Researcher: The target is amicyanin from Nitrosocosmicus, with this sequence: MTINRGDKLIWVNKDFGIHTVTENQGLFGSKALRPDQTFEFTFENAGTYDYHCKLHPEMVGKIIVN

The starting binder is an antibody Fv: VH: QVQLVQSGAEVKKPGASVKVSCKASGYTFTDYAINWVRQAPGQGLEWIGVIRPGTGKTWLDQKFKDRVTITVDKSTSTAYMELSSLRSEDTAVYYCARTKSTSLLMEYWGQGTLVTVSS VL: EIVLTQSPATLSLSPGERATLSCRASESVSHEDENFLNWFQQKPGQPPKLLIHAASTLMSGVPSRFSGSGSGTDFTLTISSLEPEDFAVYFCQQIMKLPQTFGGGTKVEIK

Structure prediction before any mutation:
């Protein structure tokens, strides 16, 4: 997913299980998100941010900030 | 008051299918998930799966994936669980249980439906 | 799948005695001090009744003689002084990962 500096992303847990949004280098991280719970983060710096679920490490995502 | 009322007991032969209903009342049906849990005689509890009625999306235990279909009818506030290719080990009491998505607590349960599979 | 092992399978006690029930998970059911472990009570012919969630939080209306403790993989349900209505089967449940799973149960029966 590609966004611009200053953009805010909102993750919504639309799954039934419990998940986290955890940046691989520790730059941001959510609490355990139950179904329909959200996590927000505003990206101030350009770069590539890889993230995963701590409970399901195979669940990964990528944010590219221009 | 929240109620989950299940269909009556069923006796089936091996290889048949069974469809159990769970009629909900006393709350907004689409705001809560419905789980299905079974209990074989003298045994513990086994989670089968869950449906979110608002979207119709289901999550199933892989053990049942090929044999279970969970559905809802929003117009009657009723959830259904259909189990096919029945075996004797499927003999159990089948429960529906409601959870609020944000808490995942199974606070309200149906009365249970005994399904007996015998030749 | 996370396996929950309950012990003992049967606990034979008299009214007024203390009951201690164990639930052990095959992997952690805790994340950042939050425990995804519940306890249910079940009497014959009835559906399970949720007693405790988050390992230690009593549901409304549950008597204070019930308490839960533990974290990670090891959890305990304690009934400080058994009442006649407490003789039942108790199940632990984890909700951290799908499929949700239950322990095999501990039957608390009258001696």
């Amino acid at each position: 997913m590609t966004i611009n500096r200053g953009d805010k992303l909102i993750w919504v847990n639309k799954d039934f299980g419990i998940h986290t949004v955890t940046e691989n280098q520790g730059l941001f991280g959510s609490k355990a998100l139950r179904p329909d719970q959200t996590f927000e983060f505003t990206f101030e710096n350009a770069g590539t941010y890889d993230y995963h679920c701590k409970l399901h490490p195979e669940m990964v995502g990528k944010i590219i900030v221009n | 008051q929240v109620q989950l009322v299940q269909s009556g007991a069923e006796v089936k032969k091996p290889g048949a299918s069974v469809k159990v209903s769970c009629k909900a009342s006393g709350y907004t049906f689409t705001d809560y998930a419905i789980n299905w849990v079974r209990q074989a005689p003298g045994q513990g509890l086994e989670w089968i799966g869950v449906i979110r009625p608002g979207t119709g999306k289901t999550w199933l235990d892989q053990k049942f994936k090929d044999r279970v279909t969970i559905t809802v009818d929003k117009s009657t506030s009723t959830a259904y669980m259909e189990l096919s290719s029945l075996r004797s080990e499927d003999t159990a009491v089948y429960y529906c249980a409601r959870t609020k998505s944000t808490s995942l607590l199974m606070e309200y349960w149906g009365q249970g439906t005994l399904v007996t599979v015998s030749s | 799948e996370i396996v929950l092992t309950q012990s003992p399978a049967t606990l034979s006690l008299s009214p007024g005695e203390r009951a201690t029930l164990s639930c052990r998970a095959s992997e952690s059911v805790s994340h950042e001090d939050e425990n995804f472990l519940n306890w249910f009570q079940q009497k014959p012919g009835q559906p399970p009744k949720l007693l405790i969630h988050a390992a230690s939080t009593l549901m409304s209306g549950v008597p204070s003689r019930f308490s839960g403790s533990g974290s990670g993989t090891d959890f305990t349900l304690t009934i400080s002084s058994l009442e006649p209505e407490d003789f039942a089967v108790y199940f632990c449940q984890q909700i951290m990962k799908l499929p949700q799973t239950f322990g095999g149960g501990t039957k608390v029966e009258i001696k």

How does it sit on the target?

Modeller: Every structure and outcome here is computed, and none is measured. Numbering runs sequentially along each chain, without an antibody scheme.

Target Phe16 is surrounded by heavy-chain Ala33, Val50, Trp59 and Leu104 and light-chain Leu98. Heavy-chain Leu104 also meets target Ile18 and Pro35, while light-chain Phe36 lies against target Ile18, Ala32 and Arg34. Light-chain Met96 and Lys97 cover target Leu55. Salt bridges join heavy-chain Arg52 to target Asp36 and light-chain Glu34 to target Arg34.

Researcher: What does light-chain H31S do in the first trial?

Modeller: It scores level with the start, which stays in place. Histidine rests against target Thr20, Ala32 and Lys54, whereas the smaller serine only grazes them and Leu55. Elsewhere, the heavy-chain Ser103 backbone gains a hydrogen bond to target Arg34, and heavy-chain Ser101 leaves target Pro35. The histidine's packing seems dispensable or compensated.

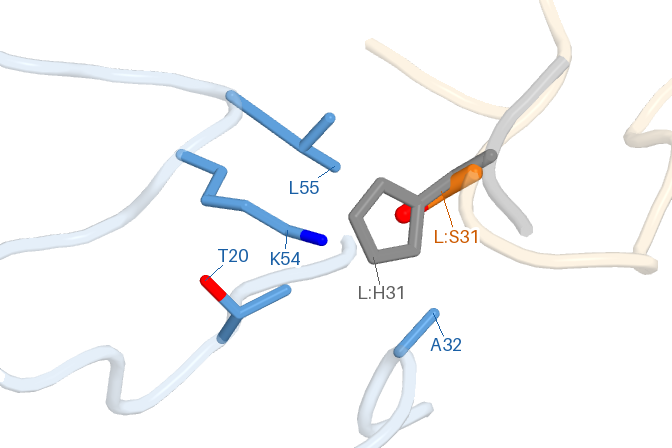
Light-chain H31S, with the old side chain gray, the new one orange, and target Thr20, Ala32, Lys54 and Leu55 blue. Here and below, any dashes link polar atoms that lie close in one sampled model; some don't hold up in repeat predictions, and the text doesn't count them.

Researcher: What about light-chain K97R/L98Y?

Modeller: Predicted affinity falls, so the pair is dropped. Light-chain Lys97 lies against target Leu55 and hydrogen-bonds to its backbone, and light-chain Leu98 meets target Phe16 and Gly17. Their larger replacements cannot be placed reliably, so the contacts do not explain the fall.

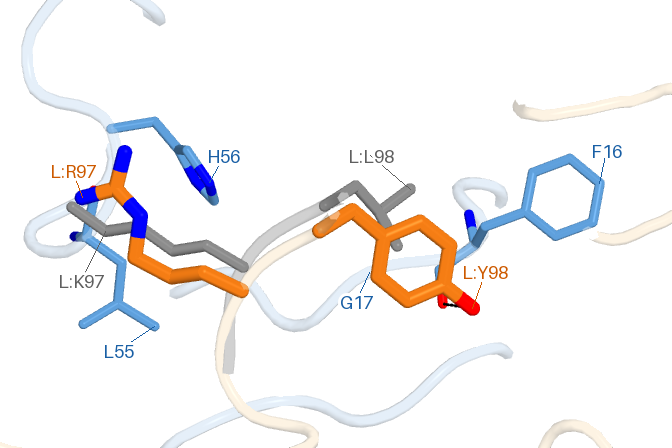
Light-chain K97R/L98Y with target Phe16, Gly17, Leu55 and His56.

Researcher: And heavy-chain T102V with light-chain K97H?

Modeller: This scores about the same as the start and is not kept. Heavy-chain Thr102 only skims target Arg34, Pro35 and Gln37, so it may have little to lose. The variant's pose is uncertain, leaving open whether histidine preserves the lysine's hold on target Leu55.

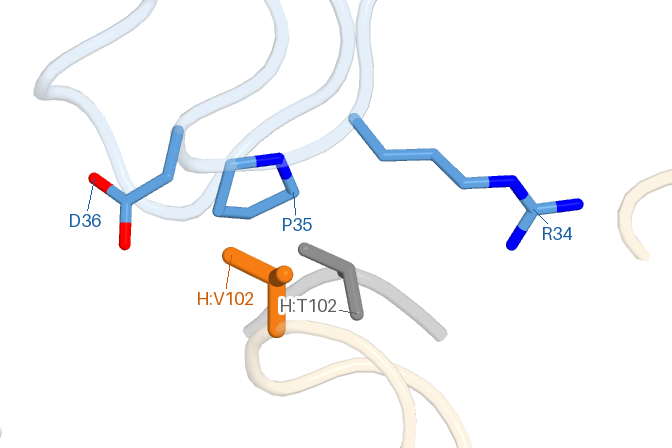
Heavy-chain T102V beside target Arg34, Pro35 and Asp36.

Researcher: How does light-chain T57I fare?

Modeller: Predicted affinity hardly moves, and threonine stays. Neither residue keeps a steady contact with the target, which probably explains why exchanging a polar side chain for a hydrophobic one matters so little.

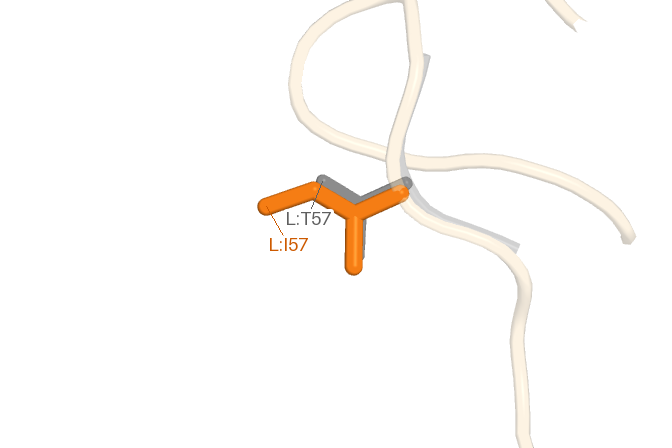
Light-chain T57I, with no target residue near enough to draw.

Researcher: What happens with heavy-chain T102Y and light-chain L98Q?

Modeller: The pair roughly ties with the start and is set aside. The tyrosine only brushes target Pro35. The glutamine gives up leucine's contact with target Gly17, but stays against Phe16 and hydrogen-bonds to its backbone. That bond may offset the cost of putting a polar group beside a hydrophobic ring.

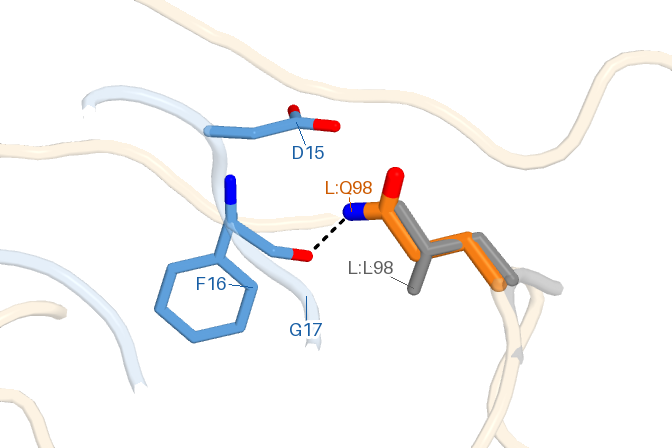
Light-chain L98Q with target Asp15, Phe16 and Gly17.

Researcher: And light-chain E32G?

Modeller: There is no real change in predicted affinity, so glutamate remains. It has only a glancing contact with target Lys54, and glycine has no lasting contact. The opposite charges apparently contribute little in this arrangement.

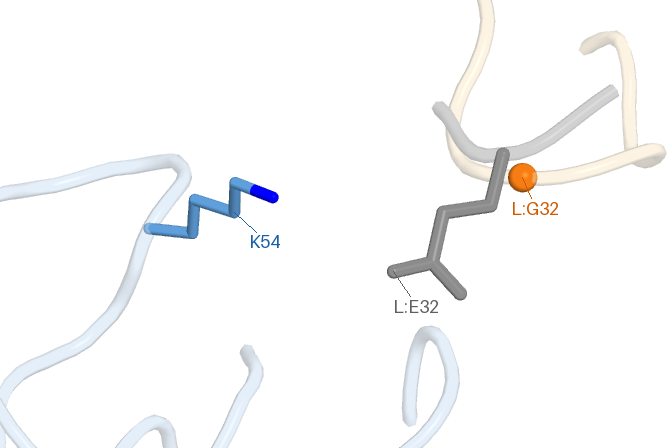
Light-chain E32G near target Lys54.

Researcher: What does heavy-chain A33F do?

Modeller: It scores above the start and becomes the best design so far. Alanine reaches only target Phe16, while phenylalanine spans Phe16 and Pro35. Heavy-chain Trp47 also comes against target Phe16. The ring probably fills space that a methyl group leaves open, and aromatic faces pair well with both phenylalanine and proline.

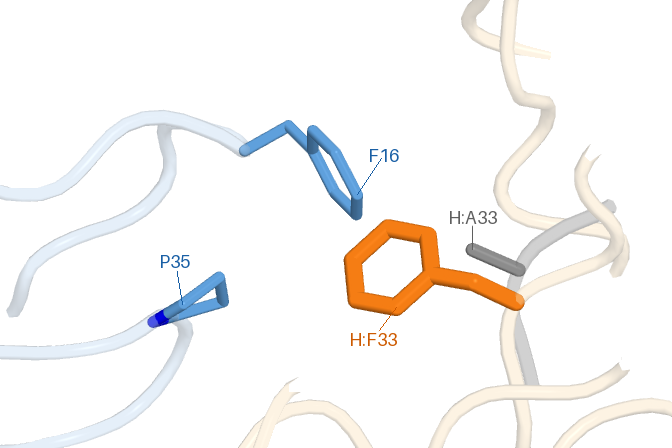
Heavy-chain A33F with target Phe16 and Pro35.

Researcher: On that design, what about heavy-chain T102I with light-chain F36L?

Modeller: This trial scores below the best design so far and is discarded. Leucine retains target Ile18 but loses phenylalanine's reach to Ala32 and Arg34. The new isoleucine's backbone hydrogen-bonds to target Arg34, and light-chain His31 and Ile95 pick up target Lys31 and Ile18, respectively. Losing the broad ring plausibly outweighs those gains, although neither mutation is tested alone.

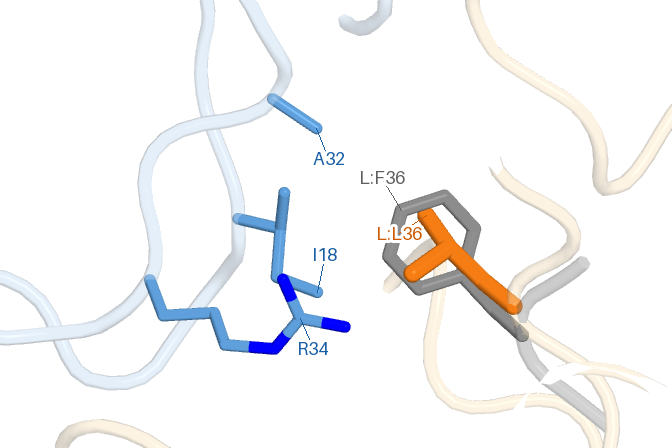
Light-chain F36L beside target Ile18, Ala32 and Arg34.

Researcher: And heavy-chain S103R?

Modeller: Predicted affinity holds steady, and serine is retained. Both residues make only marginal contact with target Arg34. The added positive charge presumably stays far enough from that arginine to avoid much repulsion.

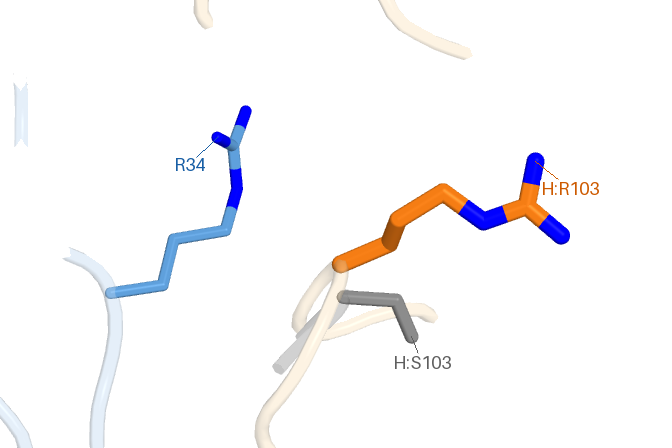
Heavy-chain S103R near target Arg34.

Researcher: How does heavy-chain V50I fare with light-chain F36K?

Modeller: Predicted affinity falls sharply, and neither is kept. Beforehand, heavy-chain Val50 touches target Phe16, and light-chain Phe36 covers target Ile18, Ala32 and Arg34. The variant has no dependable pose, so any explanation is conjecture. Lysine would bring a positive charge to a hydrophobic patch beside an arginine, but isoleucine could also crowd target Phe16.

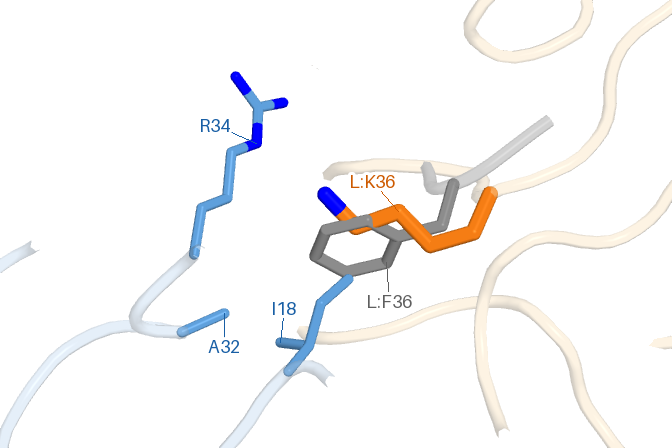
Light-chain F36K with target Ile18, Ala32 and Arg34.

Researcher: What about heavy-chain L104R?

Modeller: It scores below the best design so far, so leucine stays. Leucine nestles among target Phe16, Ile18 and Pro35. Arginine keeps the latter two, but trades packing against Phe16 for a hydrogen bond to its backbone. That bond probably cannot repay the cost of drawing a charge out of water into hydrophobic surroundings.

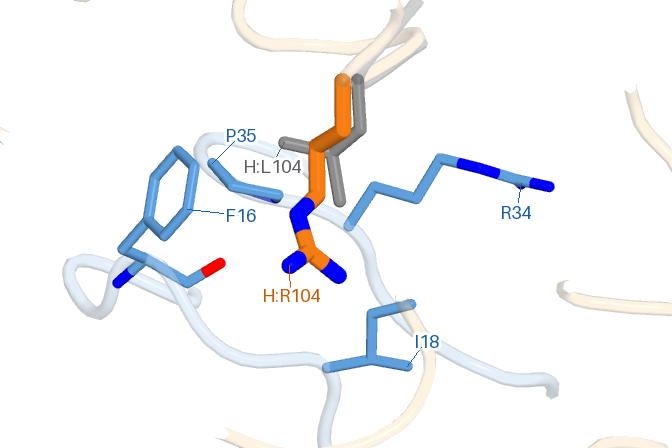
Heavy-chain L104R with target Phe16, Ile18, Arg34 and Pro35.

Researcher: And light-chain L98P?

Modeller: The variant scores about even and is not carried forward. Proline meets target Phe16 and Gly17 as leucine does, while heavy-chain Thr102 gains contact with target Gln37 and light-chain Gln100 with target Phe16. A compact nonpolar residue seems sufficient here, and the extra contacts bring no evident benefit.

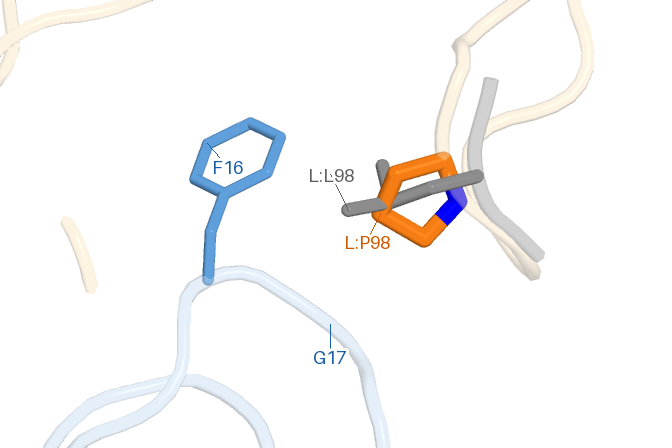
Light-chain L98P beside target Phe16 and Gly17.

Researcher: What happens with heavy-chain W59Y and light-chain H31S?

Modeller: Predicted affinity rises greatly, making this the best design so far. Tyrosine keeps target Phe16 but gives up tryptophan's packing and hydrogen bond with Asp15. Serine loses histidine's contacts with target Thr20 and Lys54 and merely grazes Leu55. Around target Phe16, heavy-chain Arg52 and Lys57 replace heavy-chain Trp47 and Leu104, and heavy-chain Thr102 reaches target Gln37.

Light-chain H31S alone is neutral on the starting design, which suggests the repacking around target Phe16 matters, but this trial cannot divide the credit.

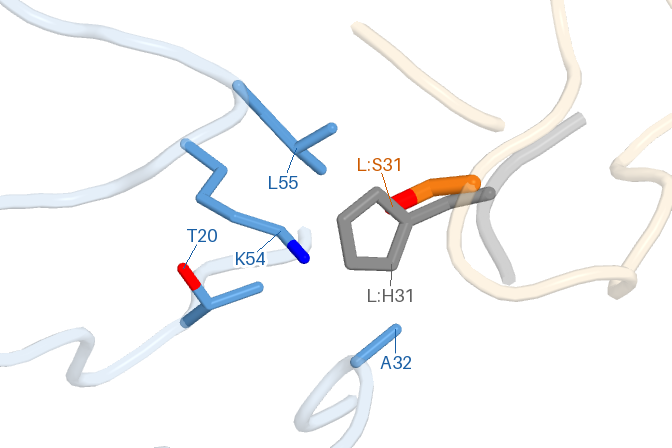
Light-chain H31S with target Thr20, Ala32, Lys54 and Leu55.

Researcher: From there, what does heavy-chain Y59W do with light-chain S31D?

Modeller: The pair scores below the best design so far and is dropped. Tryptophan regains its hydrogen bond to target Asp15, and heavy-chain Trp47 and Leu104 return to target Phe16 in place of heavy-chain Arg52 and Lys57. Heavy-chain Leu104 also meets target Arg34, while heavy-chain Thr102 leaves target Gln37. The new aspartate only skims target Ala32. Either mutation could contribute to the loss.

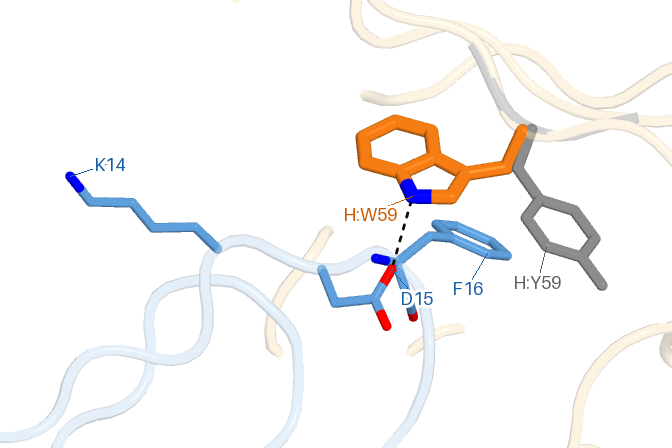
Heavy-chain Y59W with target Lys14, Asp15 and Phe16.

Researcher: How about light-chain M96L?

Modeller: Predicted affinity rises, and this becomes the best design so far. Both side chains lie against target Leu55, but light-chain Glu32 now settles against target Thr20, Lys31 and Ala32, while the heavy-chain Ser103 backbone loses its hydrogen bond to target Arg34. Branched, less flexible leucine may fit more snugly and help seat the neighbouring loop.

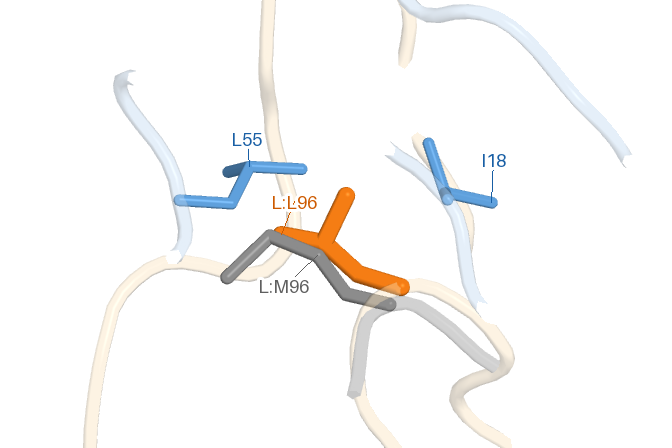
Light-chain M96L beside target Ile18 and Leu55.

Researcher: And heavy-chain Y59W by itself?

Modeller: It scores below the best design so far, so tyrosine stays. The hydrogen bond to target Asp15 returns, and target Phe16 again exchanges heavy-chain Arg52 and Lys57 for heavy-chain Trp47 and Leu104. This isolates tryptophan as unfavorable despite its extra bond, perhaps because its bulk prevents a better arrangement around that ring.

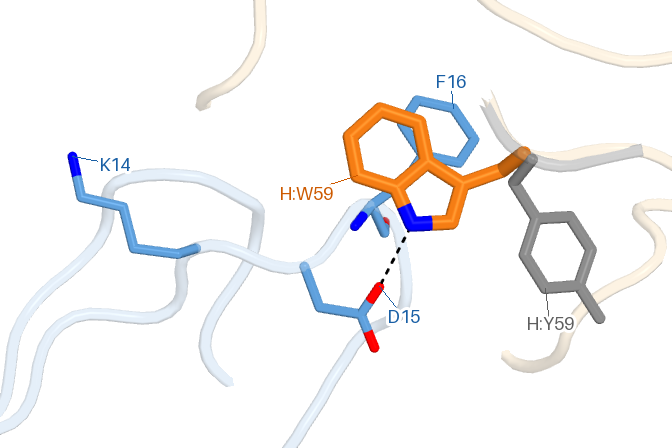
Heavy-chain Y59W near target Lys14, Asp15 and Phe16.

Researcher: What does heavy-chain Y59Q do?

Modeller: Predicted affinity is essentially unchanged, and tyrosine is retained. Glutamine also rests against target Phe16, so an aromatic ring seems unnecessary here. Tyrosine's advantage over tryptophan more likely comes from being less bulky.

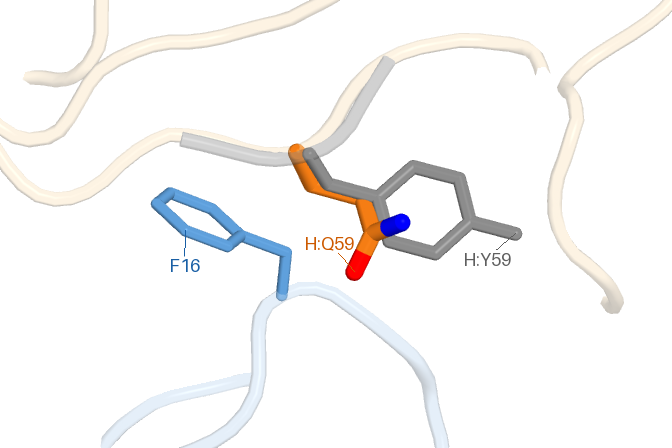
Heavy-chain Y59Q beside target Phe16.

Researcher: Which design is best overall?

Modeller: The one carrying heavy-chain A33F/W59Y and light-chain H31S/M96L. It scores far above the start, and its interface is predicted with confidence. Its sequence is: VH: QVQLVQSGAEVKKPGASVKVSCKASGYTFTDYFINWVRQAPGQGLEWIGVIRPGTGKTYLDQKFKDRVTITVDKSTSTAYMELSSLRSEDTAVYYCARTKSTSLLMEYWGQGTLVTVSS VL: EIVLTQSPATLSLSPGERATLSCRASESVSSEDENFLNWFQQKPGQPPKLLIHAASTLMSGVPSRFSGSGSGTDFTLTISSLEPEDFAVYFCQQILKLPQTFGGGTKVEIK

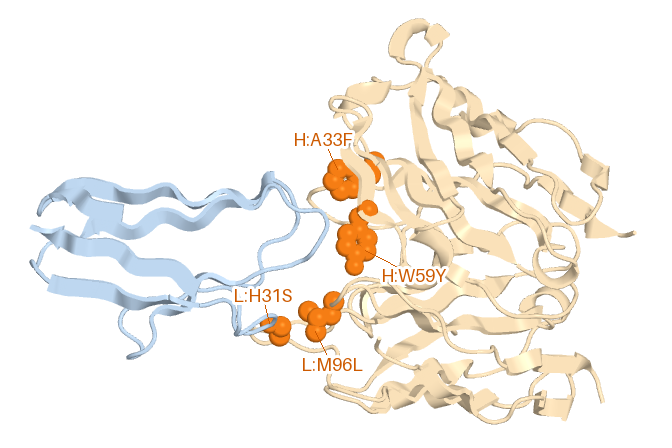
The final complex, with the target pale blue, the binder pale orange, and the side chains that differ from the start as orange spheres.

Researcher: What does this target want from a binder?

Modeller: The predictions favor well-fitted packing around target Phe16, Ile18 and Pro35. On the heavy chain, that means phenylalanine at 33, hydrophobic leucine at 104, and tyrosine or glutamine at 59, with Val50, Arg52 and Lys57 also lining target Phe16. On the light chain, they favor leucine at 96 against target Leu55 and probably an aromatic ring at 36, though that evidence comes from paired mutations. Light-chain position 98 accepts leucine, proline and apparently glutamine.

Polar contacts surround this core in the final model. Heavy-chain Arg52 and Ser101 engage target Asp36, light-chain Glu34 and Glu32 pair with target Arg34 and Lys54, respectively, and light-chain Lys97 bonds to the backbone of target Leu55. The separate worth of these bonds is untested, and heavy-chain Arg52 also sits near the like charge of target Lys14.

The predictions disfavor tryptophan at heavy-chain 59, arginine at heavy-chain 104, light-chain K97R/L98Y together, and probably leucine or lysine at light-chain 36. At this site, an added hydrogen bond is not expected to help if it disturbs the packing around target Phe16.